The target is a flavin reductase from Actinoplanes, and the binder is a helical minibinder of 91 residues.

Target sequence: MTVCQAAGLAHQPNPCTYDCRGCGEPWPCGRARAYLLATNDRVSLLLRMAIELEEASLVLTGEDLYQRFVLWAREGSPTG

Starting binder sequence: SLKMRLRGQLRRLRQLLEIIKRRAKALADQDPKAAAKIIKKIEKRLRDINGVLATDASDKTTRKHIKASEDVVDEIMDFMQRAEAILRALQ

The two are predicted to dock like this:
Amino acid sequence: MTVCQAAGLAHQPNPCTYDCRGCGEPWPCGRARAYLLATNDRVSLLLRMAIELEEASLVLTGEDLYQRFVLWAREGSPTG
Amino acid sequence: SLKMRLRGQLRRLRQLLEIIKRRAKALADQDPKAAAKIIKKIEKRLRDINGVLATDASDKTTRKHIKASEDVVDEIMDFMQRAEAILRALQ
């Protein structure tokens, strides 16, 4: 067990795998997405997800990172 | 206060835009023309934001620059979508 697996029940990413520390699903999981949408304005959310995408790209391969990290936030955020 | 909240929002946007600029440079090999265009837009926003924050700008002026920064974010996301698609196609 790595230090990256020592997580509480918070829905934050494991920095080594980007699996959710709270539920084990790929982060951002459903609960993380709901929290992020509820607590961030659109611009802040989109920029933060782009940054997470870039951090995740250091450890994730073989998947559509834009779809996973950004698209849900563009589609789920109110435009105005 | 409203002034303090607006200036705080603009500082947060500046910080996020600086990070995104560095990442656009890292993606530049995938589409150099698009990267250069996005970087120029980000640099213009950063210059304008720094000008506002260096002065005691009015709330109206500060809101105008927050709005202008919001307008460029969709262009940044479109660039990132295309750059990721190109990277994926090469792998």
């Amino acid at each position: 067990m790595t230090v990256c697996q020592a997580a509480g029940l918070a829905h934050q990413p494991n920095p080594c795998t980007y699996d959710c520390r709270g539920c084990g699903e790929p982060w951002p999981c459903g609960r993380a997405r709901a929290y992020l949408l509820a607590t961030n304005d659109r611009v802040s959310l989109l920029l933060r997800m782009a940054i997470e995408l870039e951090e995740a790209s250091l450890v994730l391969t073989g998947e559509d990172l834009y779809q996973r990290f950004v698209l849900w936030a563009r589609e789920g955020s109110p435009t105005g | 206060s409203l002034k303090m909240r607006l200036r705080g929002q603009l500082r947060r946007l500046r910080q996020l835009l600086e990070i995104i600029k560095r990442r656009a440079k890292a993606l530049a090999d995938q589409d150099p023309k698009a990267a250069a265009k996005i970087i120029k837009k980000i640099e213009k926003r950063l210059r304008d934001i720094n000008g506002v924050l260096a002065t005691d700008a009015s709330d109206k002026t500060t809101r105008k620059h927050i709005k202008a920064s919001e307008d460029v974010v969709d262009e940044i996301m479109d660039f990132m979508q295309r750059a990721e698609a190109i990277l994926r196609a090469l792998q």

The site is mostly helical. Target Val43, Leu46, Leu47, Ala50, Ile51, Tyr66 and Val70 form a largely hydrophobic surface, bordered by charged residues including Asp41, Arg42, Glu54, Asp64 and Arg74. The starting binder, our initial baseline, meets it with helices 1 and 3. Every structure and binding outcome here is computed rather than measured.

The first candidate is I19F, and its predicted effect on binding is detrimental. On helix 1, binder Ile19 rests against target Ile51, whereas the phenylalanine meets Ala50 and Glu54 in a shifted pose. Binder Ile20 also loses target Leu47. The ring may fit this spot less well than a compact branched chain.

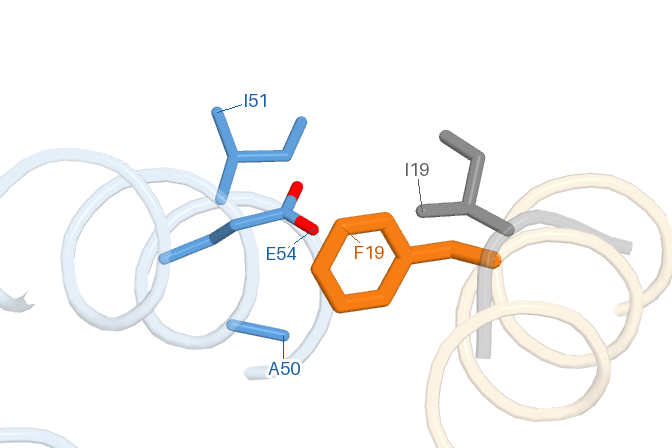
I19F beside target Ala50, Ile51 and Glu54, with the old side chain gray, the new one orange and target residues blue. These views use one predicted model apiece and draw its polar contacts as dashes; the text counts only contacts that most of the models share.

Predicted affinity for the L16Y variant goes down sharply. Binder Leu16, on helix 1, lies against target Ser44 and Leu47, but with tyrosine the binder cannot be placed reliably. A rigid ring with a polar tip is plausibly hard to bury here.

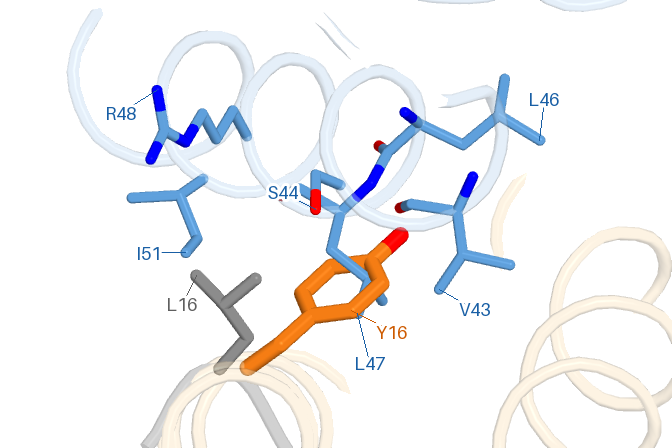
L16Y near target Ser44, Leu47 and Ile51.

If we introduce L16Q, we see much looser predicted binding. No dependable arrangement emerges. Glutamine is near leucine in size, which suggests that the trouble is a polar amide facing target Leu47.

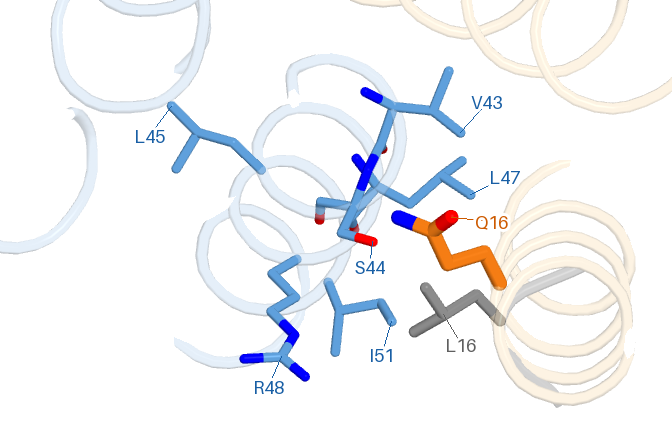
L16Q near target Val43, Ser44 and Leu47.

The modelled effect of combining L16N, I20V, R23L and E70P is strongly detrimental. In the baseline, binder Leu16 and Ile20 cover target Leu47, binder Arg23 pairs with target Glu55, and binder Glu70 touches target Val43. The candidate has no trustworthy pose. Lost packing, a lost salt bridge or a proline in helix 3 could each contribute.

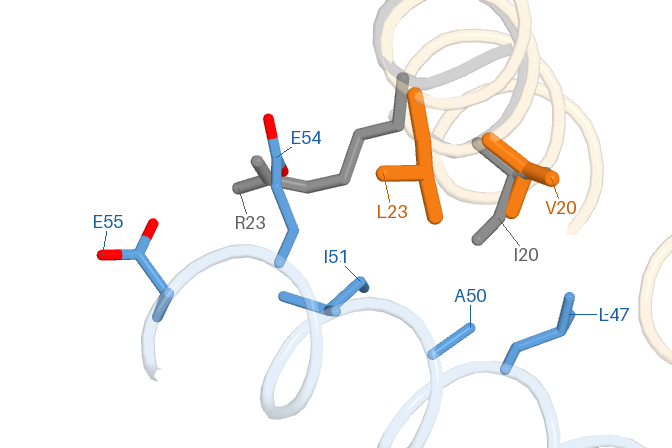
R23L and I20V with target Leu47, Ile51, Glu54 and Glu55.

Predicted affinity for the candidate carrying L13I, I19S, E70F and M80R falls steeply. The original residues cover target Val43, Ala50 and Ile51, and their replacements leave the docking unresolved. Serine and arginine may suit that nonpolar surface poorly, though no substitution is isolated.

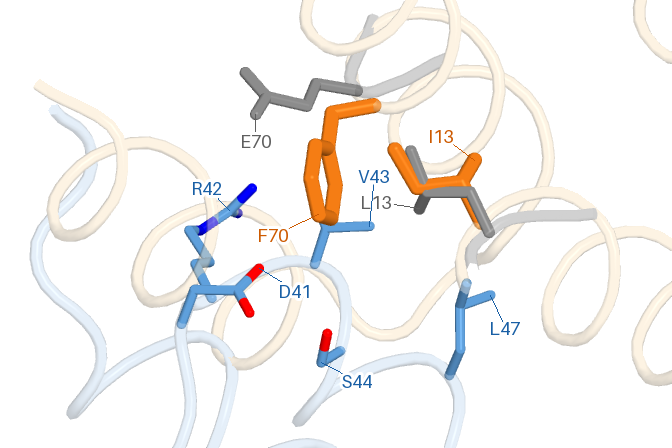
E70F and L13I around target Arg42, Val43 and Ser44.

With L16K, we see far looser computed binding. The binder finds no convincing position. Burying a charge where leucine meets target Leu47 would be costly, a likely reason for the loss.

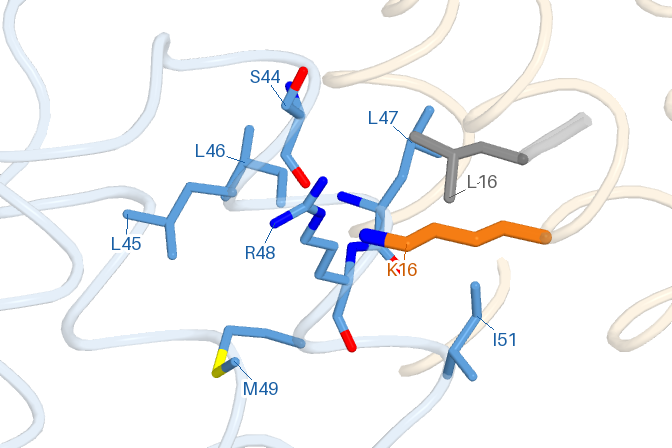
L16K near target Ser44, Leu47 and Arg48.

The predicted effect of R23Q, L27I, D74Y and Q81D together is about neutral, so the baseline stays. In a shifted pose, binder Gln23 hydrogen bonds to target Tyr66 in place of the salt bridge to Glu55. Binder Tyr74 leans on target Arg74, giving up salt bridges to it and Arg42. Binder position 81 moves from target Tyr66 to Leu71, and binder Ile27 has no lasting contact. Gains and losses may cancel.

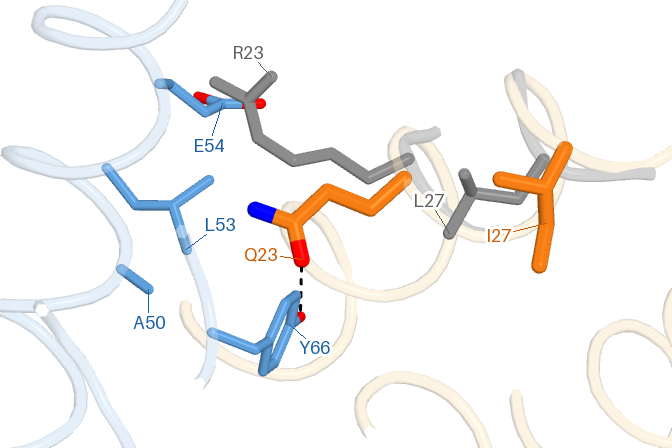
R23Q and L27I with target Leu53, Glu54 and Tyr66.

Predicted affinity for the Q81S variant goes down. Serine on helix 3 still touches target Tyr66, as glutamine does, but binder Ile20 and Met80 lose target Leu47 and Ala50, respectively. The longer side chain may help seat the helices.

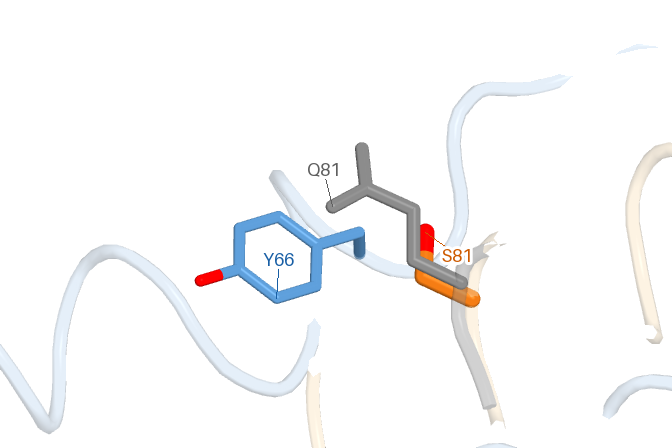
Q81S beside target Tyr66.

If we introduce L16W, modelled binding is looser. Tryptophan keeps leucine's contacts with target Ser44 and Leu47, although binder Arg23 loses its salt bridge to target Glu55. It costs less than tyrosine, glutamine or lysine, so hydrophobic character appears to matter more than size here.

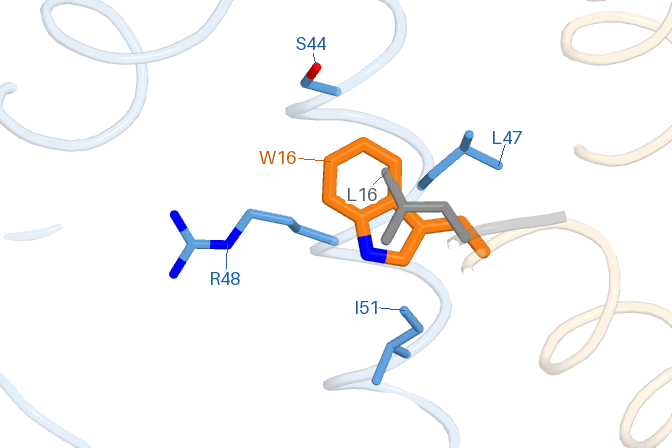
L16W against target Ser44 and Leu47.

The predicted effect of L87R is favorable, and this candidate becomes the baseline. Neither residue at this helix 3 position holds a contact with the target, so direct contacts do not explain the gain. The pose shifts, however, and binder Arg12 leaves the like charge of target Arg48 for a salt bridge with Asp41, a hydrogen bond to Ser44 and packing against Leu47. The benefit may be indirect.

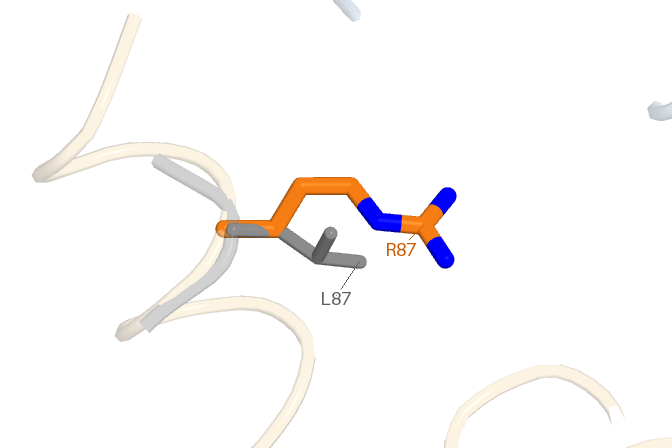
L87R, with no target residue near enough to draw.

Predicted affinity for the R23Y variant goes up, and it is carried forward with L87R. Binder Arg23, which now rests on target Leu53, gives way to a tyrosine that hydrogen bonds to target Glu54. The binder moves again, pairing its Arg5 with target Asp41. A ring bearing a hydroxyl seems suited to this border between nonpolar and charged surface.

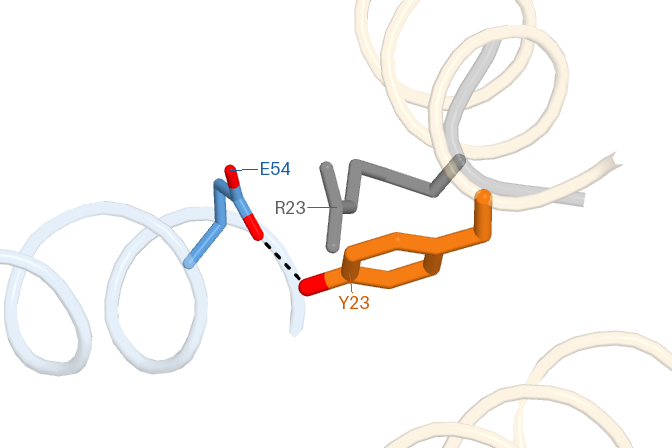
R23Y beside target Glu54.

With Q15E, we see essentially steady predicted binding, and the baseline is unchanged. This helix 1 residue trades contact with target Ile51 for Leu47. Binder Arg5 loses its salt bridge while binder Ile19 gains target Ala50, perhaps an even exchange.

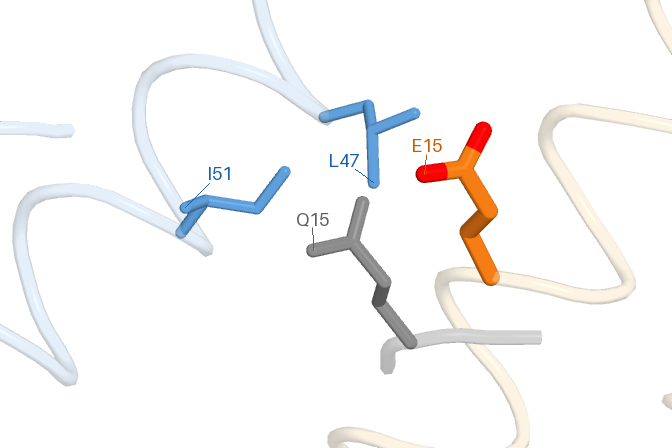
Q15E with target Leu47 and Ile51.

The computed effect of R22Y, V73I, D78S and R88Y together is severely detrimental. They remove the binder charges that pair with target Glu54, Arg74 and Asp64, and enlarge a valine nestled among target Val43, Leu46 and Leu47. No reliable complex results, and the blame cannot be divided.

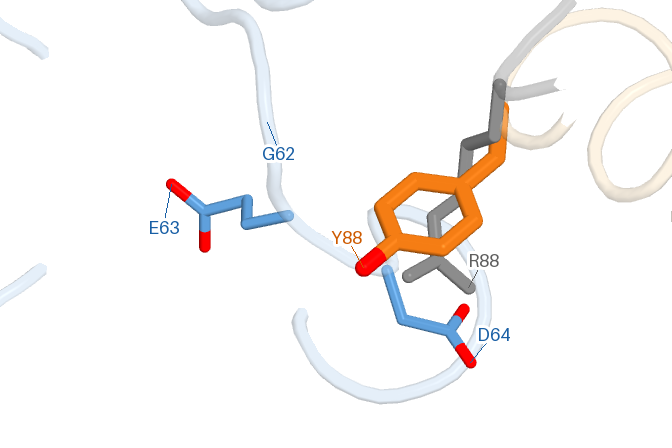
R88Y near target Gly62, Glu63 and Asp64.

Expected affinity for the candidate with R12F, L16K, Y23G and E84R drops a long way. Its placement is uncertain. The replaced side chains supply hydrogen bonds to target Glu54 and the backbones of Ser44 and Leu65, plus packing around Leu47. L16K is a plausible cause, given its effect alone on the starting binder.

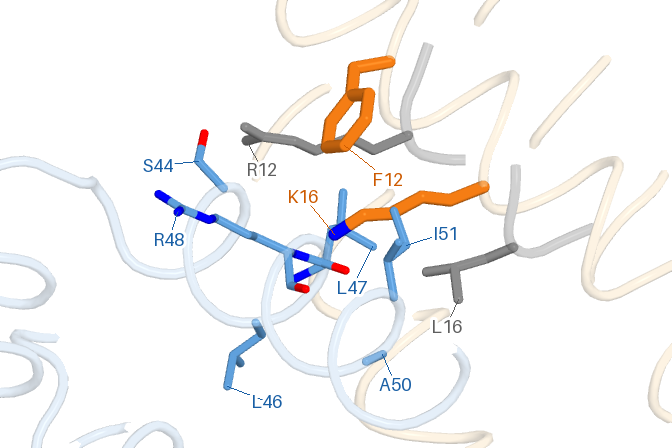
R12F and L16K near target Ser44, Leu47, Arg48 and Ile51.

If we introduce M77F, predicted binding loosens. On helix 3, phenylalanine keeps methionine's contacts with target Leu46, Ala50, Val70 and Arg74, and its backbone gains a hydrogen bond to Tyr66. Binder Arg5 and Gln9 lose target Asp41 and Val43, however, so the extra bulk may disturb how helix 1 sits.

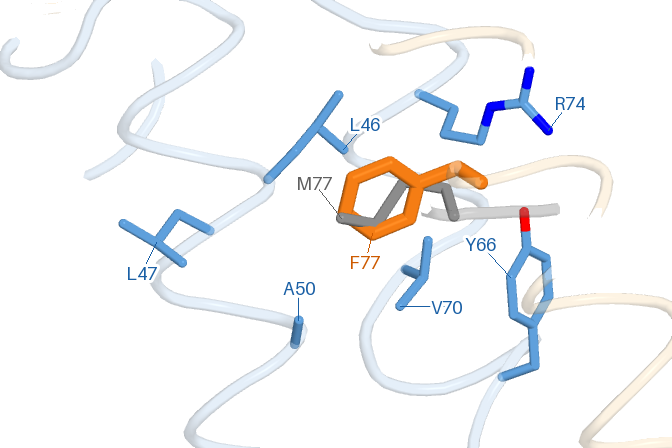
M77F among target Leu46, Ala50, Tyr66, Val70 and Arg74.

The modelled effect of R22Y alone is detrimental. Binder Arg22 on helix 1 forms a salt bridge with target Glu54, whereas tyrosine finds no stable partner and the pose shifts. The charge pair appears worth keeping.

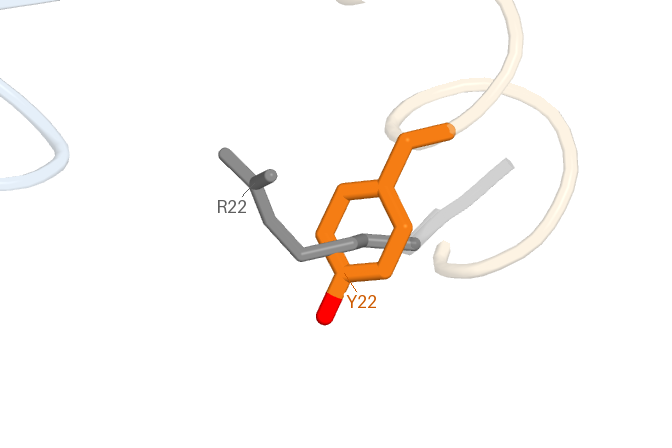
R22Y, with no target residue near enough to draw.

Predicted affinity for the candidate combining I20Y, K21L, M77G and M80L goes up, making it the baseline. Binder Gly77 gives up methionine's packing and makes a backbone hydrogen bond to target Tyr66, while position 80 moves from target Ala50 to Tyr66. Binder Tyr20 grazes target Ala50, Tyr66 and Val70, where isoleucine has no persistent contact, and position 21 stays out of the interface. Glycine may leave room for the new tyrosine and the shifted pose, but no substitution can be credited alone.

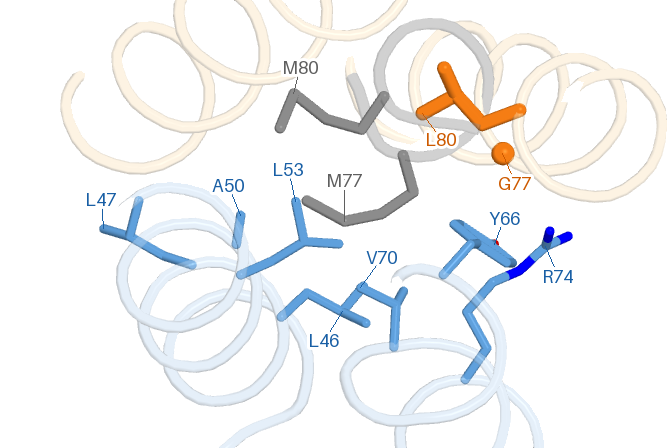
M77G and M80L with target Leu46, Ala50, Tyr66 and Val70.

With R88H, computed binding holds about steady, and the substitution is not kept. Binder Arg88 only brushes the target loop from Gly62 to Asp64, while histidine settles against Glu63 and Asp64. Closer contact at this edge seems to add little.

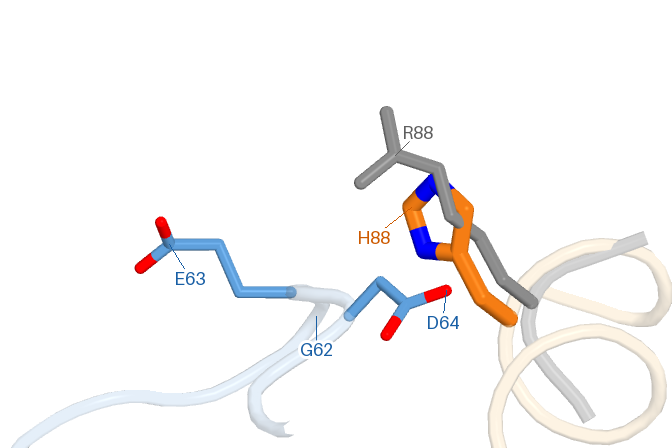
R88H beside target Gly62, Glu63 and Asp64.

The best design overall carries I20Y, K21L, R23Y, M77G, M80L and L87R. It is predicted to bind far better than the start, with a confidently modelled interface.

Final binder sequence: SLKMRLRGQLRRLRQLLEIYLRYAKALADQDPKAAAKIIKKIEKRLRDINGVLATDASDKTTRKHIKASEDVVDEIGDFLQRAEAIRRALQ

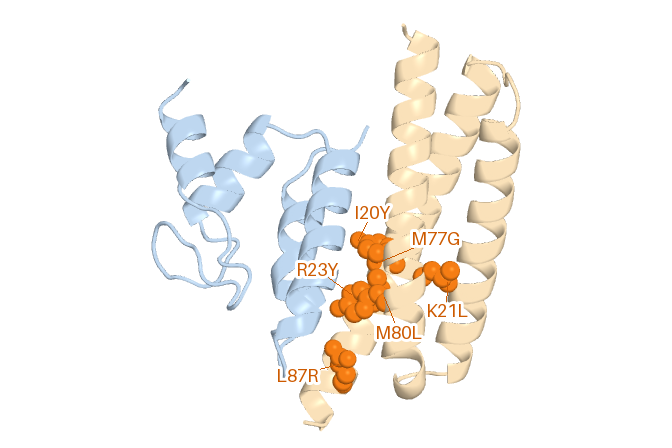
The whole final complex, with the target pale blue, the binder pale orange and side chains that differ from the start as orange spheres.

The predictions favor a binder whose helix 1 lays aliphatic side chains along the target's hydrophobic surface: Leu13 on target Val43, Leu16 on target Leu46 and Leu47, and Ile19 on target Ala50 and Ile51. Polar partners flank them, with binder Gln9, Arg12 and Arg22 meeting target Asp41, Ser44 and Glu54, respectively. Binder Tyr23, Leu80 and Gln81 gather around target Tyr66, and the acidic binder Asp74 and Asp78 pair with target Arg42 and Arg74. Arginine is favored at binder position 87 despite lying outside the interface, while glycine at 77 is supported only alongside its companion substitutions. Above all, the predictions advise against polar or charged residues at binder position 16. They also disfavor aromatic rings at 16, 19 and 77, shortening Gln81 to serine, and trading the charge of Arg22 for tyrosine.